The target was the head-tail adaptor protein from Bacillales: MRQFRFAGVVRKYFRPYTLVRDNGGNYVKGKWVPNEPERVQRSGSIQPISASLRATEGGNYTETDRMLYTTATHTTGEVIEYLDVQYTVNESPERDYSDINQYLLRKVVANAPI

The starting antibody Fv, with its heavy chain (HC) and light chain (LC) each numbered sequentially, was: VH: QVQLTESGPGLVAPSQSLSITCTVSGFSLTDAAVHWVRQPPGKGLEWLVVIYASGNKYYNSALKSRLSISKDNSKSQVFLKMNSLQTDDTAMYYCARTGEEDYWGQGTTLTVSS VL: DIELTQSPATLSVTPGDSVSLSCRASQSISGFLHWYQQKSHESPRLLIKYATDLESGIPSRFSGSGSGTDFTLSINSVETEDFGMYFCQQSSSYPRTFGGGTKLEIK

In silico complex, binder last:
Amino acid sequence: MRQFRFAGVVRKYFRPYTLVRDNGGNYVKGKWVPNEPERVQRSGSIQPISASLRATEGGNYTETDRMLYTTATHTTGEVIEYLDVQYTVNESPERDYSDINQYLLRKVVANAPI
Amino acid sequence: QVQLTESGPGLVAPSQSLSITCTVSGFSLTDAAVHWVRQPPGKGLEWLVVIYASGNKYYNSALKSRLSISKDNSKSQVFLKMNSLQTDDTAMYYCARTGEEDYWGQGTTLTVSS
Amino acid sequence: DIELTQSPATLSVTPGDSVSLSCRASQSISGFLHWYQQKSHESPRLLIKYATDLESGIPSRFSGSGSGTDFTLSINSVETEDFGMYFCQQSSSYPRTFGGGTKLEIK
């Protein structure tokens, strides 16, 4: 079962996205001034949360949540940018396929808790 | 209906400061990034700055020392400020929202002249 | 900063011709390349996003291709409303940058 090759089907829908990483900074006059973040290019499929999953999980998902399918590895709390929207990476509750990683993306909004 | 509308002073003397407002409707500034782009008469486009929904900002490095961006989410307004204006800052100034769909304002002309 | 070099600077064609416009990046930008059209006295209009994805409402005679450093906008059978300026823009790194543009004009 873990040898299922999902990647060949999903790669047809892969589009570029950016991993945005902290790149340090300095204090200037007592204020933290971050450096420009490091931007790492990645490829994946970013889709709305499926209707069946939203129906099954109730209030765990919002309209702005996305599911990322990628061969890249991410950790919870990383920021990615897709279509000028920034998201935080979360663990997916669904089991990913053997050759594709799956991550829940939560949209980054001003002053919103994660 | 997504709309962006720029408003600014029109004519400014050299060495003065510019303040331009982008008023948006049909979307929330907590949901989308807004860019500023300028175009000198008869010339190409120059990207200036972006402010993300989160408040994160990225500047054109050539203008970074003179440029600042801010927003007021509750008023649906994005503010561009530029100091030490020179005649070559004469341009059409656009605000734009990009992403899944692309929306541009009609632009506002700034003339820097004595 | 990533430079985008567009060629040719001017392209003179007759309506009905098919044309290709080139955009070359100074370093790899993967597929983070977008194409804009701008007609006289108008705001820029997005045609193609992420190298290949046609924007909603844009005629299917427009198409985009390329990845990495070499990108092409193709117009199959140019129509009279297609004359104007075409700019490529990269979103791979900041600052975002535009190419210098290609003017598409009637021959």

All structures and binding changes here were computed rather than measured, and reflect how a structure prediction model judged each variant's interface.

Step 1 was HC G99S, in CDR-H3, where the glycine only grazed target L83 and D84. Predicted binding was reduced, and the starting design remained the incumbent. The variant could not be placed on the target with confidence, so its contacts were unknown. Glycine takes up little room and allows unusual backbone angles, and either property may have mattered here.

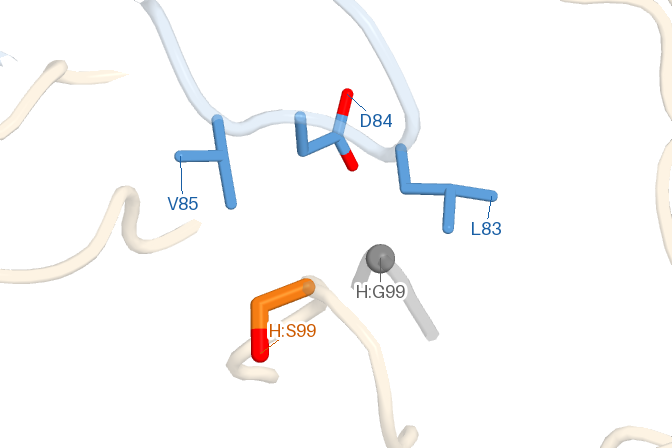
HC G99S is shown near target L83, D84 and V85, with the old side chain in gray, the new one in orange and the target's residues in blue. Each close-up shows one of several predicted models, with close polar atoms joined by dashes; a bond that most other predictions lack is treated as absent in the text.

Step 2 combined HC N56R + HC G99A. The asparagine, in CDR-H2, had hydrogen-bonded to target Q86, while the glycine lay beside target L83 and D84. The pair ranked lower than the incumbent and gave no reliable binding geometry. A long, charged arginine may have disrupted the hydrogen bond, or the alanine may have crowded CDR-H3, but their effects could not be separated.

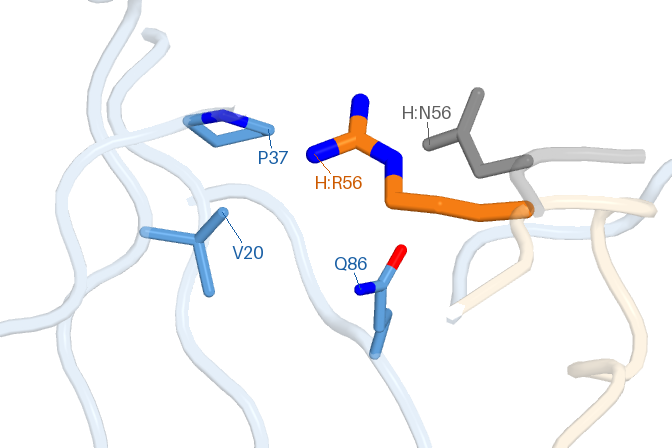
HC N56R is shown with target V20, P37 and Q86.

Step 3, LC F32W + LC Y50D, changed two aromatic residues. The CDR-L1 phenylalanine had rested against target P16, Y17 and Q41. The CDR-L2 tyrosine had covered target P16 and L83 and hydrogen-bonded to the L83 backbone. Predicted binding fell, and the modelled complex was uncertain. Enlarging one ring while replacing the other with a short acid plausibly spoiled their shared fit around the target proline.

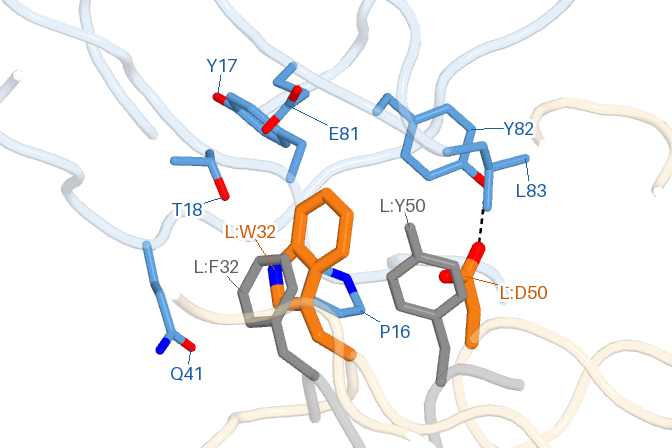
LC F32W + LC Y50D appears among target P16, Y17, Q41, Y82 and L83.

Step 4 took LC F32W alone, replacing the ring that met target P16, Y17 and Q41. It also ranked lower, with no dependable placement. The tryptophan was therefore unfavorable even with LC Y50 intact, perhaps because its double ring was too large for the site.

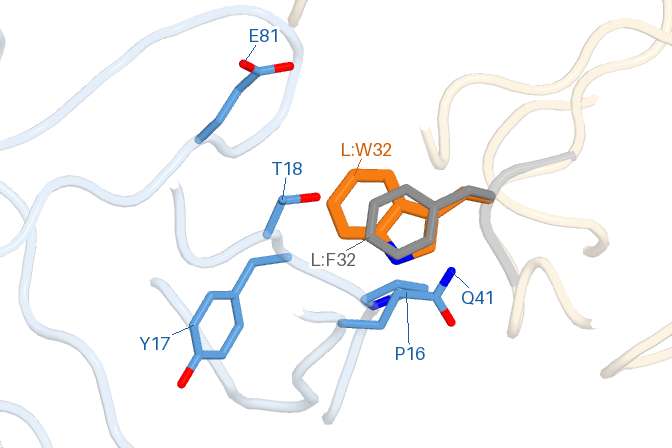
LC F32W is overlaid on the incumbent's pose beside target P16, Y17, T18 and Q41.

Step 5 introduced HC G99P at the glycine bordering target L83 and D84. Predicted binding was reduced, and no trustworthy contacts emerged. Proline both adds bulk and restricts the backbone, so it probably suited this loop poorly.

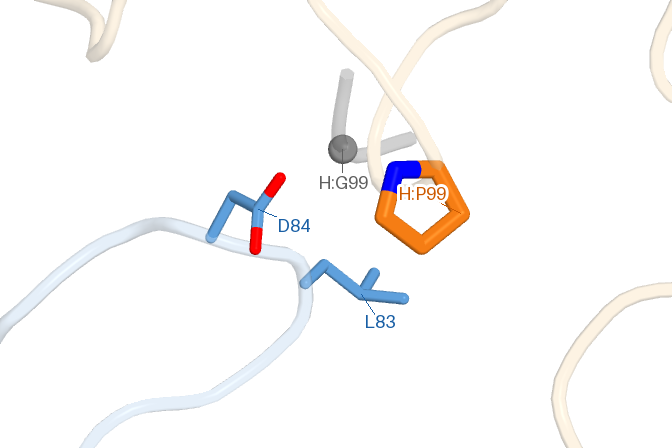
HC G99P is laid onto the incumbent's pose next to target L83 and D84.

Step 6, LC G31N, altered a CDR-L1 glycine in faint contact with target P16. The variant ranked below the incumbent, which was still the starting design. Its position on the target was unresolved, leaving crowding or a changed loop shape as possible explanations.

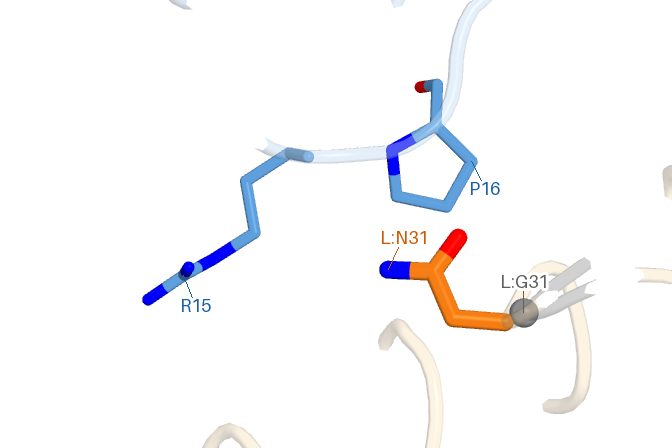
LC G31N is superimposed on the incumbent's pose near target R15 and P16.

Step 7 was LC P95Q, at a CDR-L3 proline that had no consistent contact with the target. Predicted binding improved greatly, and this variant became the incumbent. The glutamine made no lasting contact either, but the interface around it changed. LC S91 gained a backbone hydrogen bond to target R39, and both LC Y94 and HC Y58 came to rest against target E36. Meanwhile, the hydrogen bonds from HC A53 to target A110 and from HC N56 to target Q86 disappeared. Removing proline's constraint likely let CDR-L3 settle into a better fit, so that the mutation acted through its neighbors.

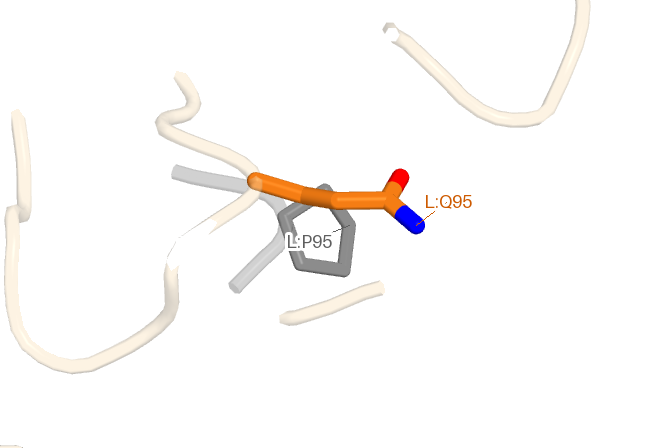
LC P95Q is shown with no target residue near enough to be drawn.

Step 8 added LC F32Y to the new incumbent, putting a hydroxyl on the ring that lay against target P16, Y17 and Q41. It ranked lower. The tyrosine still touched target P16 and Q41, but exchanged packing against Y17 for hydrogen bonds to the Y17 backbone and to T18. Polar groups must give up water to form such bonds, so the exchange need not pay. As with tryptophan, a side chain larger than phenylalanine seemed to fit less well.

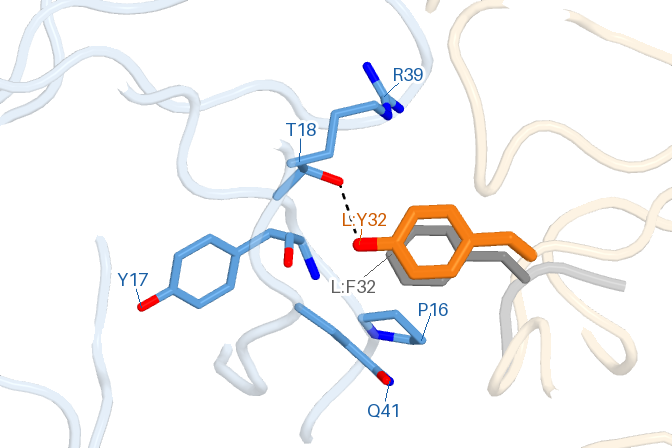
LC F32Y appears with target P16, Y17, T18 and Q41.

Step 9, LC Y50K, replaced the tyrosine that lay on target P16 and L83 and bonded to the L83 backbone. Predicted binding dropped sharply, and no convincing complex was obtained. A flexible, charged lysine was presumably a poor substitute for a flat ring on this nonpolar patch.

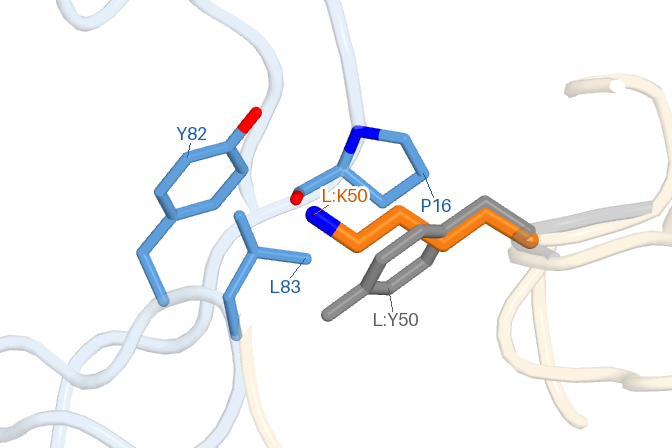
LC Y50K is overlaid on the incumbent's pose with target P16, Y82 and L83.

Step 10 made LC S91W, at the CDR-L3 serine that had a backbone hydrogen bond to target R39. The variant ranked far lower. That bond survived, but packing was lost elsewhere, between HC T30 and target A110 and between LC D53 and target R15. The bulky ring may have nudged the antibody out of alignment, although these losses did not clearly explain so large a drop.

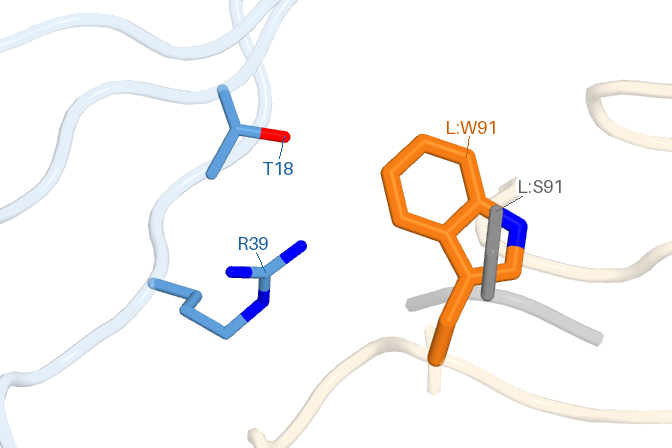
LC S91W is shown beside target T18 and R39.

Step 11 tried HC G99D, where the incumbent's glycine just brushed target L83. Predicted binding was reduced. The aspartate sat near the equally negative target D84, and the antibody shifted. HC A33 gained contact with target D84, but HC Y58 lost target E36, LC F32 lost target Y17, and LC Y50 lost its bond to the target L83 backbone. Repulsion probably contributed. Since uncharged serine and proline had also ranked lower, however, the broader inference was a need for glycine's small size or flexibility.

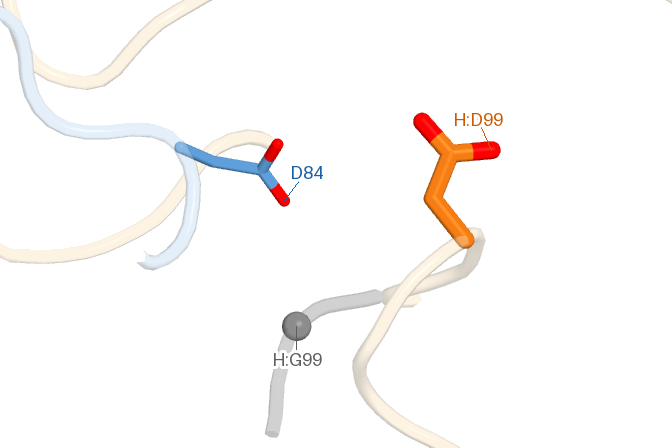
HC G99D is shown near target D84, with the earlier binder laid onto the new pose.

Step 12 paired LC Y94M + LC R96Q in CDR-L3. The tyrosine had leaned on target E36, P37 and R39. The arginine had formed salt bridges with target E81 and D84, while lying close to the positive target R39. Predicted binding was greatly reduced, and the variant's placement was uncertain. Losing the salt bridges may have outweighed any relief from repulsion, but the missing aromatic ring could also have been responsible.

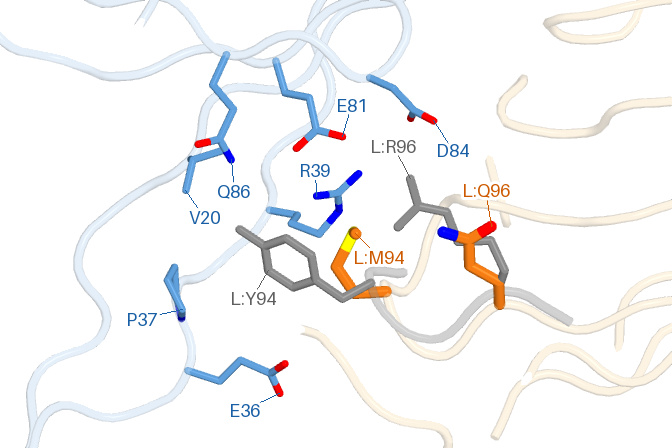
LC Y94M + LC R96Q is laid onto the incumbent's pose among target E36, P37, R39, E81 and D84.

Step 13, LC S92G, trimmed a CDR-L3 serine that had a backbone hydrogen bond to target R39 and another hydrogen bond to target Q41. Predicted binding was essentially unchanged, and the incumbent stayed. The glycine only skimmed those two residues, suggesting that the serine's bonds had contributed little overall.

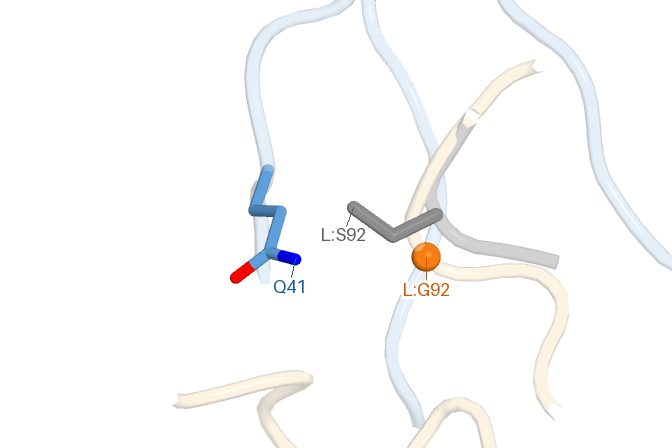
LC S92G is shown next to target Q41.

Step 14 placed LC G31L at the glycine that lightly touched target P16. It ranked lower than the incumbent. The leucine did press against target P16, and LC Y94 gained a hydrogen bond to target Q86, but HC T30 lost its packing against target A110. With both polar asparagine and nonpolar leucine disfavored, this position seemed to prefer having no side chain.

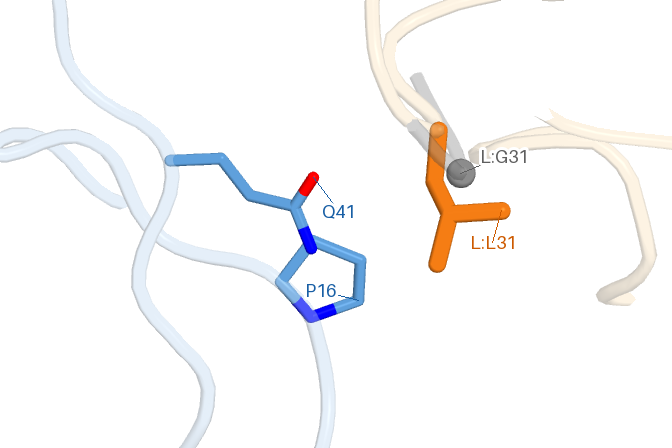
LC G31L appears with target P16 and Q41.

Step 15 was LC Y94W, at the tyrosine spanning target E36, P37 and R39. Predicted binding improved, and the mutation joined LC P95Q in the incumbent. The tryptophan kept those contacts, reached target V20 and hydrogen-bonded to the target P37 backbone. Next door, LC Q95 gained a hydrogen bond to target E36, although HC T30 lost its packing against target A110. The larger ring likely suited this broad surface, formed by valine, proline and the carbon stems of two charged side chains.

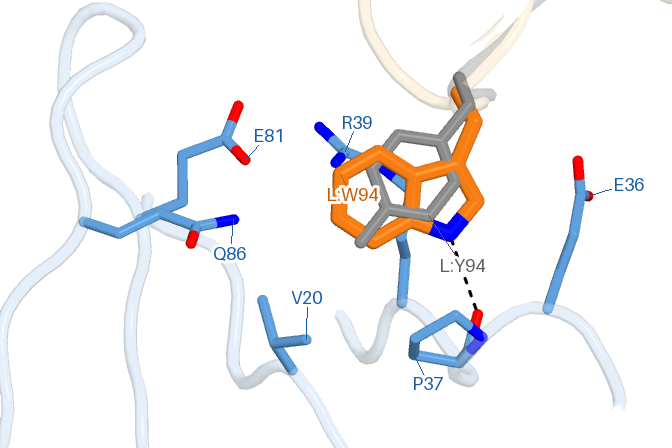
LC Y94W is shown among target V20, E36, P37 and R39.

Step 16 combined HC D31E + HC T98K. The CDR-H1 aspartate had made a salt bridge and a backbone hydrogen bond with target K107, and the CDR-H3 threonine had hydrogen-bonded to target D84. The pair ranked higher, and both mutations were carried forward. The glutamate kept only the backbone bond, while the lysine lay against target D84 without a modelled salt bridge. HC T30 regained its packing against target A110 and added a backbone-to-backbone hydrogen bond there, and HC Y58 picked up target P37. A positive charge near an acid, or a better seating of CDR-H1, might explain the gain, but neither mutation was tested alone.

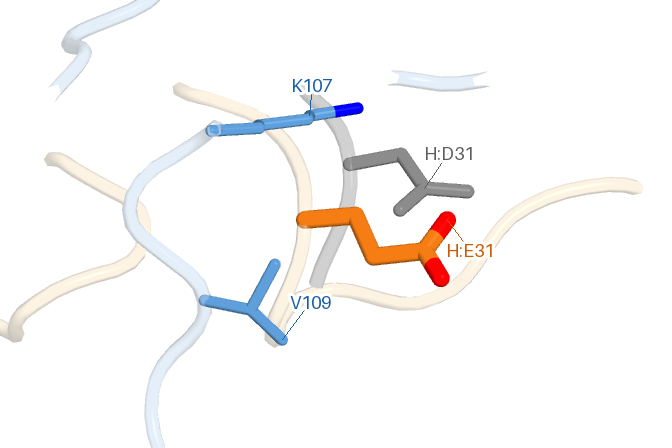
HC D31E is shown with target K107 and V109.

Step 17 tried LC S92M, at a serine whose contact was by then just the backbone hydrogen bond to target R39. The variant ranked about level with the incumbent and was not kept. Methionine preserved that bond and added nothing, as might be expected where the main chain makes the contact.

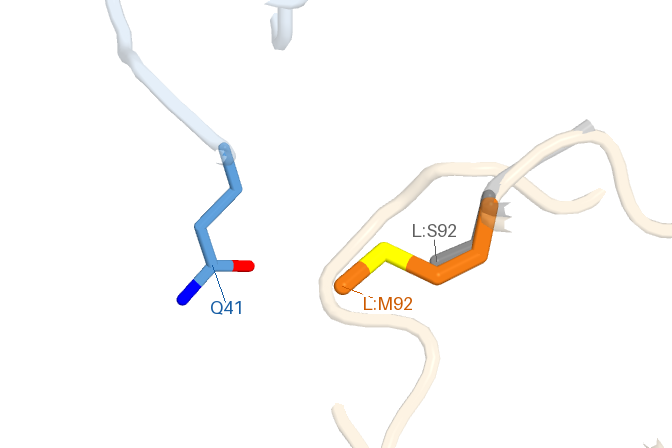
LC S92M appears beside target Q41.

Step 18 made LC S92E at the same serine, with its backbone bond to target R39. Predicted binding showed no appreciable change, and the incumbent stood. The glutamate retained the bond and added one to target Q41. Together with the glycine and methionine results, this suggested that bonding to target Q41 from here mattered little.

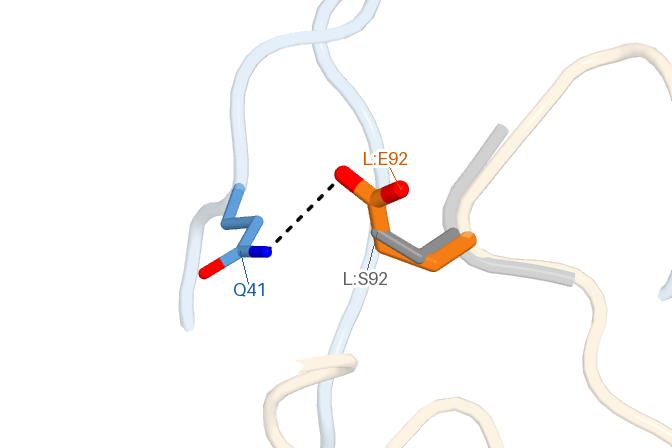
LC S92E is shown near target Q41.

The best design overall carried HC D31E + HC T98K + LC Y94W + LC P95Q, ranked far higher than the start and had a confidently predicted interface: VH: QVQLTESGPGLVAPSQSLSITCTVSGFSLTEAAVHWVRQPPGKGLEWLVVIYASGNKYYNSALKSRLSISKDNSKSQVFLKMNSLQTDDTAMYYCARKGEEDYWGQGTTLTVSS VL: DIELTQSPATLSVTPGDSVSLSCRASQSISGFLHWYQQKSHESPRLLIKYATDLESGIPSRFSGSGSGTDFTLSINSVETEDFGMYFCQQSSSWQRTFGGGTKLEIK

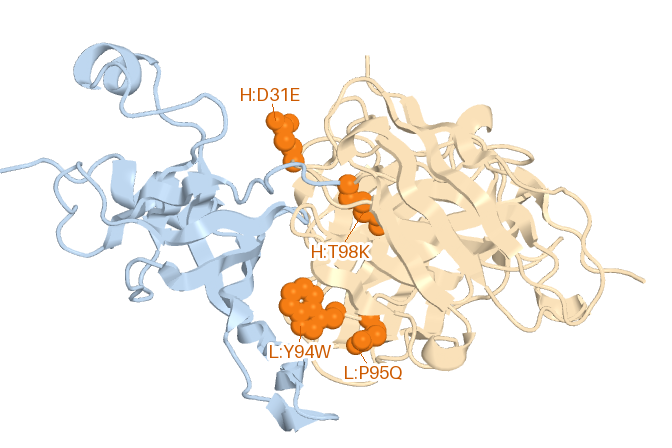
The whole final complex is shown with the target in pale blue, the binder in pale orange and the side chains that differ from the start as orange spheres.

Against this target, the predictions favored aromatic rings matched to their sites: phenylalanine at LC 32 against target P16, Y17 and Q41, tyrosine at LC 50 against target P16, Y82 and L83, and tryptophan at LC 94 across target V20, E36, P37 and R39. They strongly preferred glutamine to proline at LC 95, probably for the sake of loop shape.

The favored design met target E81 and D84 with positive or hydrogen-bonding partners, namely LC R96, HC H35, HC Y52 and HC K98, the last supported only in combination with HC E31. HC T30 and HC E31 held target A110 and K107, respectively, through backbone bonds. Salt bridges from HC E100 to target R66 and from LC D53 to target R15 were also present, though their importance went untested.

Finally, the predictions favored keeping glycine at HC 99 and LC 31 and the small serine at LC 91, while LC 92 tolerated every replacement tried. They argued against enlarging LC F32, putting a charge at LC 50, bringing an acid close to target D84, or removing the LC 94 ring and the LC 96 charge together.